# Tuning a minibinder against a Segatella RHS repeat protein

The starting design is a 64-residue minibinder that rests its first and third helices against an RHS repeat protein from Segatella.

Target sequence: MIFCKRHIEYKGKDGVPVTLLWSYNYQCPVMKIVGATYNEMKSLSSYVALLGGRNYLPKSILQSIYDIVRNRACQTTAYVYGDRLNLSSVIEPNGYETRYSYDSEGRLESVEDYLGVLHEYSYNFKRK

Starting design: NKKEKEMQEMRNHYKVAKNIIKEVKDKKGLLKAFKAMEKALKAGDYKAFQKAFAVFVKEWNKQD

Computed backbone of the complex, before any changes:
Amino acid sequence: MIFCKRHIEYKGKDGVPVTLLWSYNYQCPVMKIVGATYNEMKSLSSYVALLGGRNYLPKSILQSIYDIVRNRACQTTAYVYGDRLNLSSVIEPNGYETRYSYDSEGRLESVEDYLGVLHEYSYNFKRK
Amino acid sequence: NKKEKEMQEMRNHYKVAKNIIKEVKDKKGLLKAFKAMEKALKAGDYKAFQKAFAVFVKEWNKQD
Repeated sequence: MIFCKRHIEYKGKDGVPVTLLWSYNYQCPVMKIVGATYNEMKSLSSYVALLGGRNYLPKSILQSIYDIVRNRACQTTAYVYGDRLNLSSVIEPNGYETRYSYDSEGRLESVEDYLGVLHEYSYNFKRK
Repeated sequence: NKKEKEMQEMRNHYKVAKNIIKEVKDKKGLLKAFKAMEKALKAGDYKAFQKAFAVFVKEWNKQD
């Protein structure tokens, strides 16, 4: 069994379950949960209705669901999107957030985590 | 064991709903459902909680 529609549940090579939660009218994954127990996976269905059909998902609400789901039994990643549905940040399983900043042209300009700016990009790759 | 899992599920959903209430400006329909969720949680009434939560989600989606 590969998929139900927008609630993709699949197992990796070692049989560990992986669940995706969607938002932005089911267009963008906002949460990936690895290793949830059967009961935790059942309770996740409540968040499907809360998230899936939204046109816009406030980061604070995604964060609160992340905090609840991530507990000690599974690895949870949250994906935060900006106005153009470009990836704005990733909240890693360890709780640390990596933020992505873009210039006016939509090109990646910097990457920043809790320690500060990790990378700044020149645009030599695109146009020199 | 089952009852403790249901209680934890209710607490988790209550926390999410509480944070939603803090985030939104127009709470009218959400507050009614939230209060029903709170009452059901205090009573340990899982069925009533699930009904109230479904109403809360419906109201939340209307405000999108």

All structures and binding effects described here are computed predictions, not measurements.

On binder helix 1, N12, H13, V16, N19, I20 and E23 meet a target surface that includes S46, Y47, L50, I61, I65 and I68. On helix 3, F53, V57, W60 and N61 gather around target A49 and L50. The binder's last residue, D64, reaches the target loop holding R54, N55 and Y56. Each design is compared with the current lead, which at first is the starting design.

## 1. K15V

Problem: How does the K15V variant bind the target compared with the current lead?

Solution: It is predicted to bind about as well. Neither lysine nor valine makes a steady target contact from this helix 1 position. Binder D64 loses its hydrogen bond to the target Y56 backbone, at no evident cost. The lead stays.

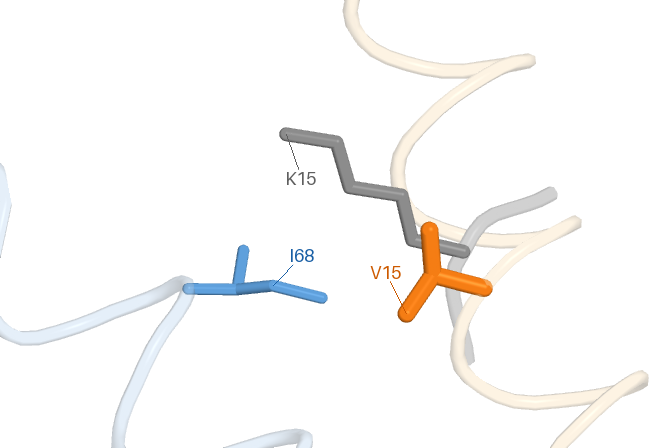
K15V near target I68, with the old side chain gray, the new one orange and the target blue. The close-ups each come from a single predicted structure, whose polar contacts are dashed; the text counts only contacts that most of the models share.

## 2. F53A

Problem: If the current lead acquires F53A, which way does binding move?

Solution: Downward, by prediction. On helix 3, F53 lies against target S46 and L50, while alanine holds neither. Binder F56 picks up contact with L50, but D64 stops packing against target R54. The missing ring probably leaves this patch poorly covered, and F53 is retained.

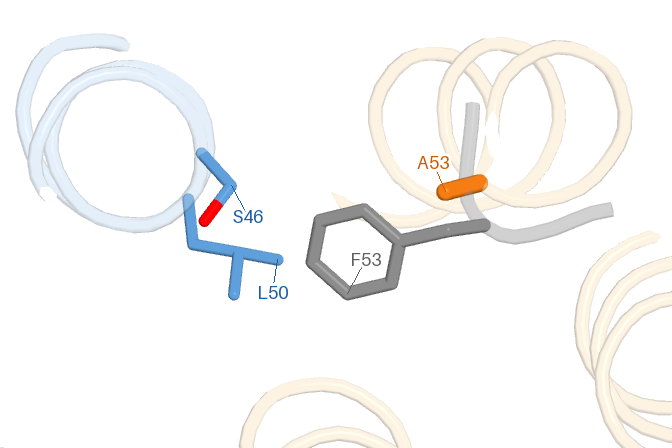
F53A beside target S46 and L50.

## 3. F34K

Problem: What verdict would you give F34K for binding the target?

Solution: Neutral; computed binding is flat. Position 34 is on helix 2, where neither the ring nor the charged lysine steadily engages the target. The lead is unchanged.

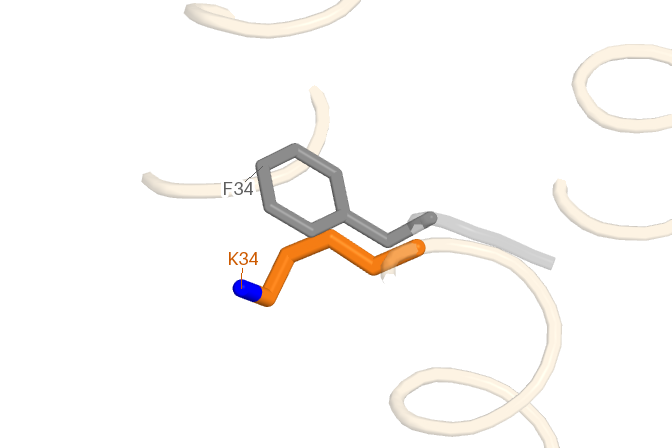
F34K, with no target residue close enough to draw.

## 4. K15R

Problem: Would dropping K15R from the panel mean missing a better binder?

Solution: No, it is expected to bind about the same. Arginine only grazes target I68, and binder D64 again loses its bond to the target Y56 backbone. With lysine, valine and arginine faring alike, this position seems to contribute little. K15 stays.

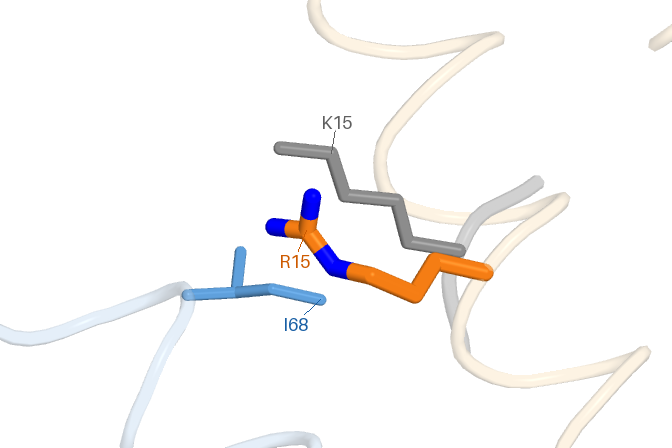
K15R near target I68.

## 5. D64L

Problem: How does the D64L variant compare with the current lead?

Solution: It is predicted to bind more weakly. The terminal aspartate forms a salt bridge with target R54 and hydrogen bonds to the backbone of N55 and Y56. Leucine's side chain can do neither and merely brushes R54 and N55. A new contact between binder W60 and target I61 apparently cannot compensate, and the mutation is set aside.

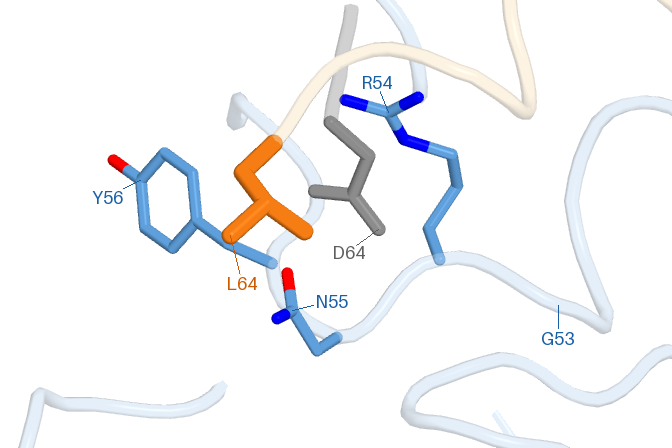
D64L beside target G53, R54, N55 and Y56.

## 6. E23K

Problem: Suppose the current lead takes on E23K. Where does binding go?

Solution: Down, in the model. On helix 1, E23 hydrogen-bonds to target S60 and rests against P58 and I61. Lysine keeps only the I61 contact. Elsewhere, binder K15 gains target I68 while F53 loses L50. The lost hydrogen bond and packing plausibly explain the decline, and E23 remains.

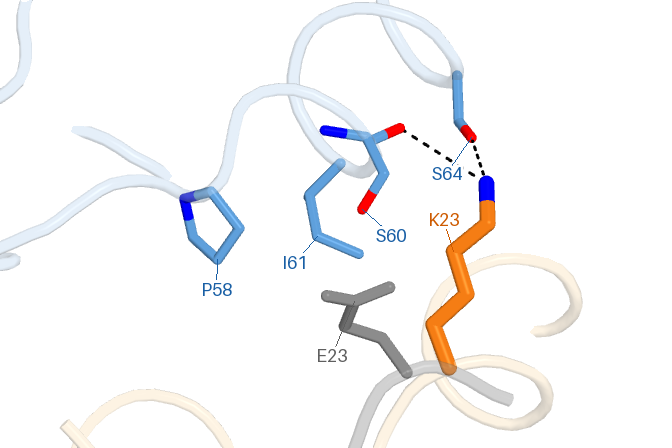
E23K beside target P58, S60, I61 and S64.

## 7. D64N

Problem: What is your verdict on D64N?

Solution: Favourable; predicted binding goes up. Asparagine gives up the salt bridge but hydrogen-bonds to target R54 and still packs against R54 and N55. Its backbone partners shift from N55 and Y56 to G53 and N55. An amide can both donate and accept hydrogen bonds, which may suit this loop better than aspartate or leucine does. D64N joins the lead.

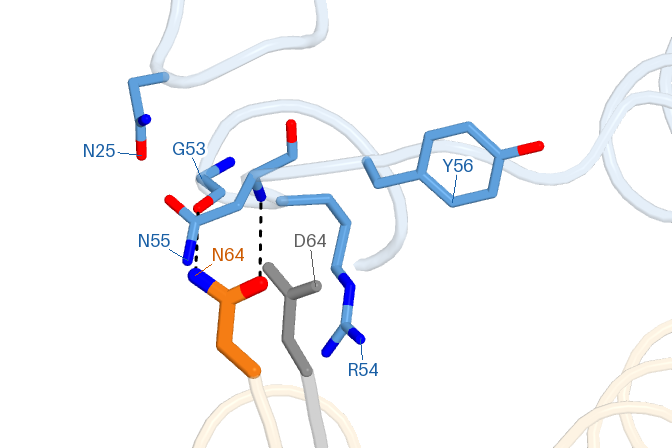
D64N among target N25, G53, R54, N55 and Y56.

## 8. N19A

Problem: If we leave N19A out, do we miss a better binder?

Solution: Yes, it is predicted to bind better. In the current lead, N19 on helix 1 only skims target S60, I61 and S64, and alanine does the same, so these contacts do not explain the gain. Alanine's preference for helices may help, as may a new hydrogen bond from binder H13 to target Y47. The lead becomes N19A/D64N.

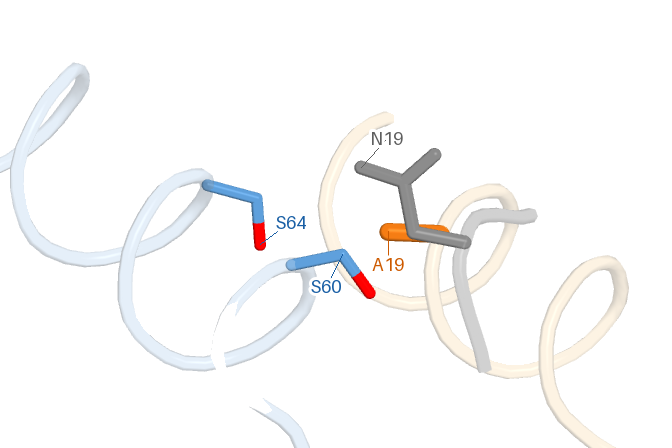
N19A near target S60 and S64.

## 9. N12F

Problem: How does the N12F variant bind relative to the current lead?

Solution: Far more weakly, by prediction. N12 on helix 1 contacts target I68, whereas phenylalanine also reaches Y47, V69 and R72. Binder V16 and I20 gain packing too, but H13 loses its hydrogen bond to target S46, and E23 loses contact with P58. The bulky ring may shift how the helix sits, so more contact need not mean a better fit. N12 is kept.

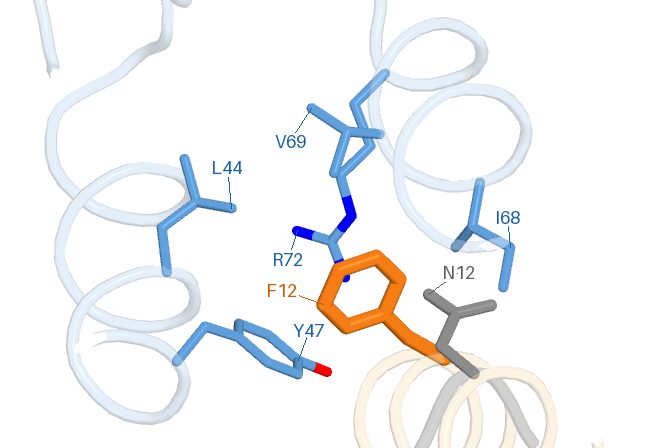
N12F among target L44, Y47, I68, V69 and R72.

## 10. I20F

Problem: With I20F added to the current lead, which way does binding move?

Solution: Sharply downward, in the prediction. I20 on helix 1 sits against target I61. With phenylalanine, the binder cannot be placed reliably, so its new contacts are unknown. The ring may be too large for the space isoleucine fills. The lead keeps I20.

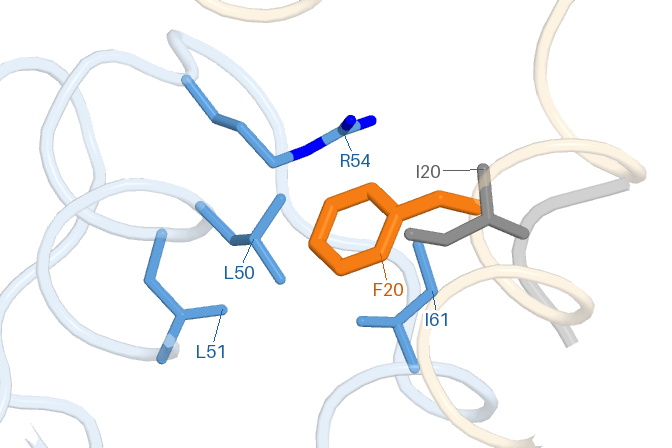
I20F with target L50, L51, R54 and I61.

## 11. H13L

Problem: How would you judge H13L for binding the target?

Solution: Favourably; computed binding rises. Leucine gives up histidine's hydrogen bonds to target S46 and Y47 but still packs against both from helix 1. Binder I20 and F56 also gain contact with target L50. Nonpolar packing seems to be worth more here than those bonds. The lead is now H13L/N19A/D64N.

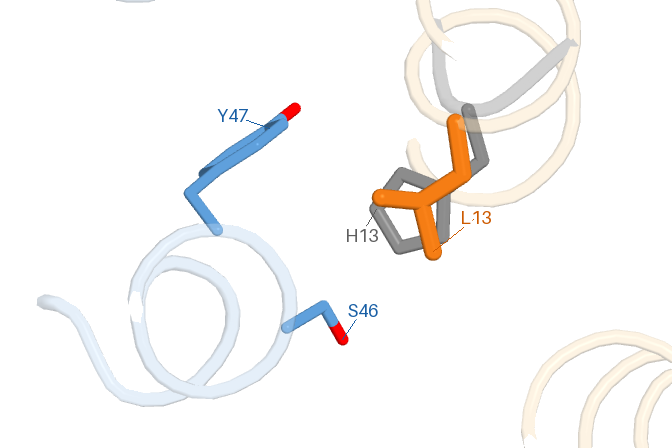
H13L beside target S46 and Y47.

## 12. W60V

Problem: Would discarding W60V cost us a better binder?

Solution: No, predicted binding declines steeply. W60 on helix 3 packs against target L50, R54 and I61, hydrogen-bonds to the L50 backbone, and bonds to R54 through its own backbone. Valine scarcely reaches L50 and R54. Binder N61 also loses its bond to the target A49 backbone, and N64 its packing against N55. Tryptophan appears to anchor this end of the binder, and it stays.

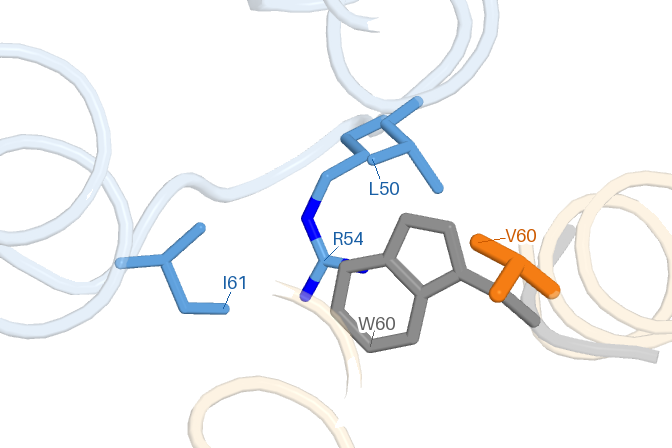
W60V beside target L50, R54 and I61.

## 13. Y14L

Problem: How does the Y14L variant measure up to the current lead?

Solution: Its modelled binding is much the same. Although it lies on helix 1, position 14 has no lasting target contact with either side chain. Binder V57 loses target L50 and N61 loses its bond to the A49 backbone, without a clear penalty. The mutation is not carried forward.

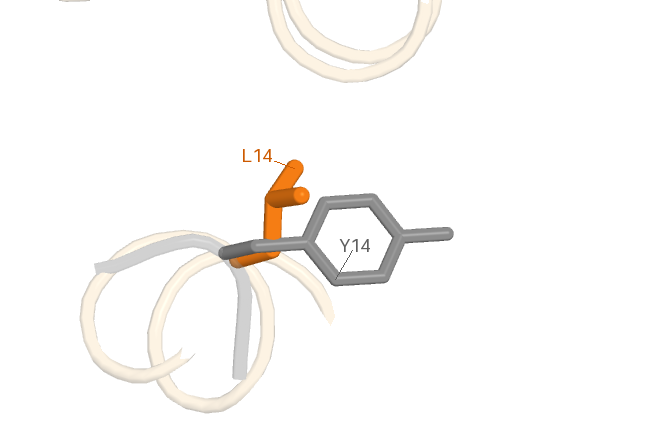
Y14L, with no target residue near enough to show.

## 14. N64F

Problem: If the current lead acquires N64F, what happens to binding?

Solution: It is predicted to fall a long way. Phenylalanine lies against target G53 and R54 but loses asparagine's hydrogen bonds to the G53 and N55 backbone. Binder V57 and N61 lose the same contacts as with Y14L, where little changes. That comparison, together with D64L, points to the lost loop bonds as the likely cause. N64 remains.

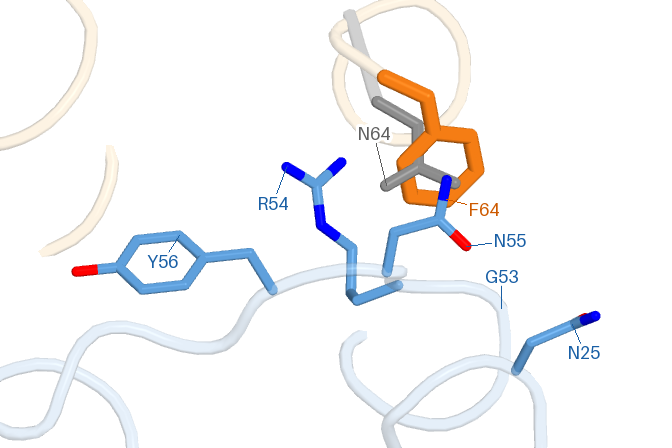
N64F among target N25, G53, R54, N55 and Y56.

## 15. A36D

Problem: What verdict does A36D earn?

Solution: Neutral; expected binding holds level. Neither alanine nor aspartate makes steady contact with the target from this helix 2 site. The lead stays as it is.

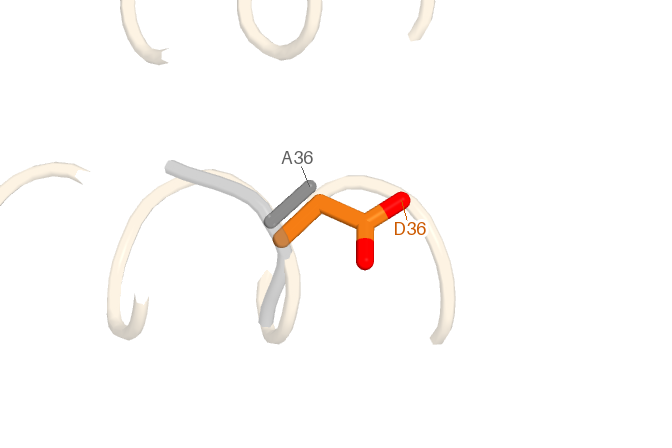
A36D, with no target residue within drawing range.

## 16. M7E

Problem: Would skipping M7E mean overlooking a better binder?

Solution: No, predicted binding is about equal. Early in helix 1, methionine and glutamate both lack a steady target partner, which probably explains why the new charge matters so little. M7 is retained.

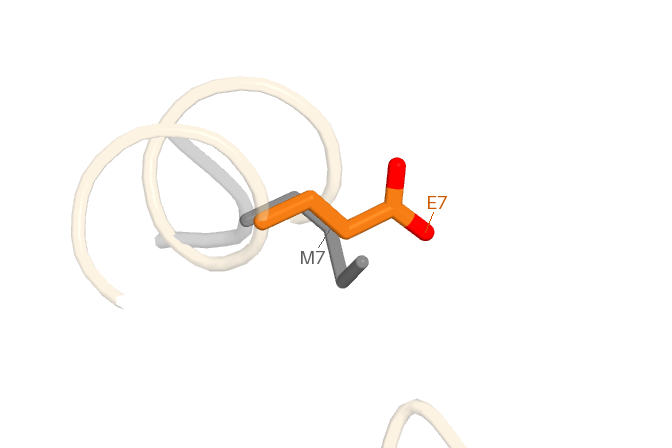
M7E, with no target residue close enough to appear.

## The final design and what the target wants

The best design is H13L/N19A/D64N. It is predicted to bind far better than the starting design, and its interface is modelled with confidence.

Final sequence: NKKEKEMQEMRNLYKVAKAIIKEVKDKKGLLKAFKAMEKALKAGDYKAFQKAFAVFVKEWNKQN

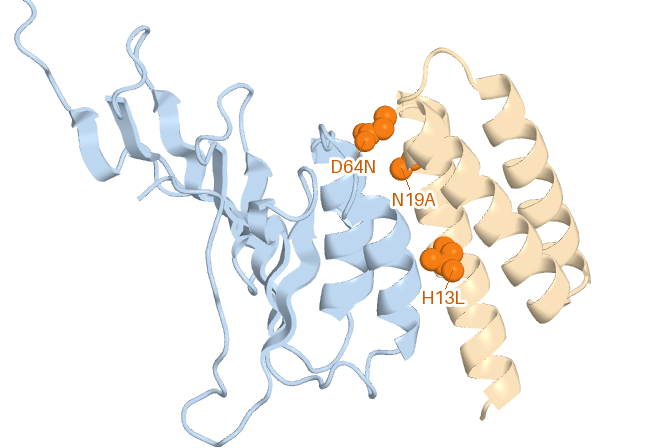
The whole final complex, with the target pale blue, the binder pale orange and the side chains changed by H13L/N19A/D64N as orange spheres.

The predictions favour a largely nonpolar binder face. On helix 1, L13 covers target S46 and Y47, V16 meets I65, and I20 meets L50 and I61. On helix 3, F53, F56, V57 and W60 surround target L50, with large aromatic side chains preferred at 53 and 60. At the edge, alanine does better than asparagine at binder position 19.

Around that face, they favour specific polar partners: binder E23 for target S60, and a neutral amide at binder position 64 for the backbone of target G53 and N55. The mutations tried at binder positions 7, 14, 15, 34 and 36 make little predicted difference. The changes to avoid in the binder are shrinking F53 or W60, placing phenylalanine at 12 or 20, reversing the charge at 23, and making position 64 hydrophobic.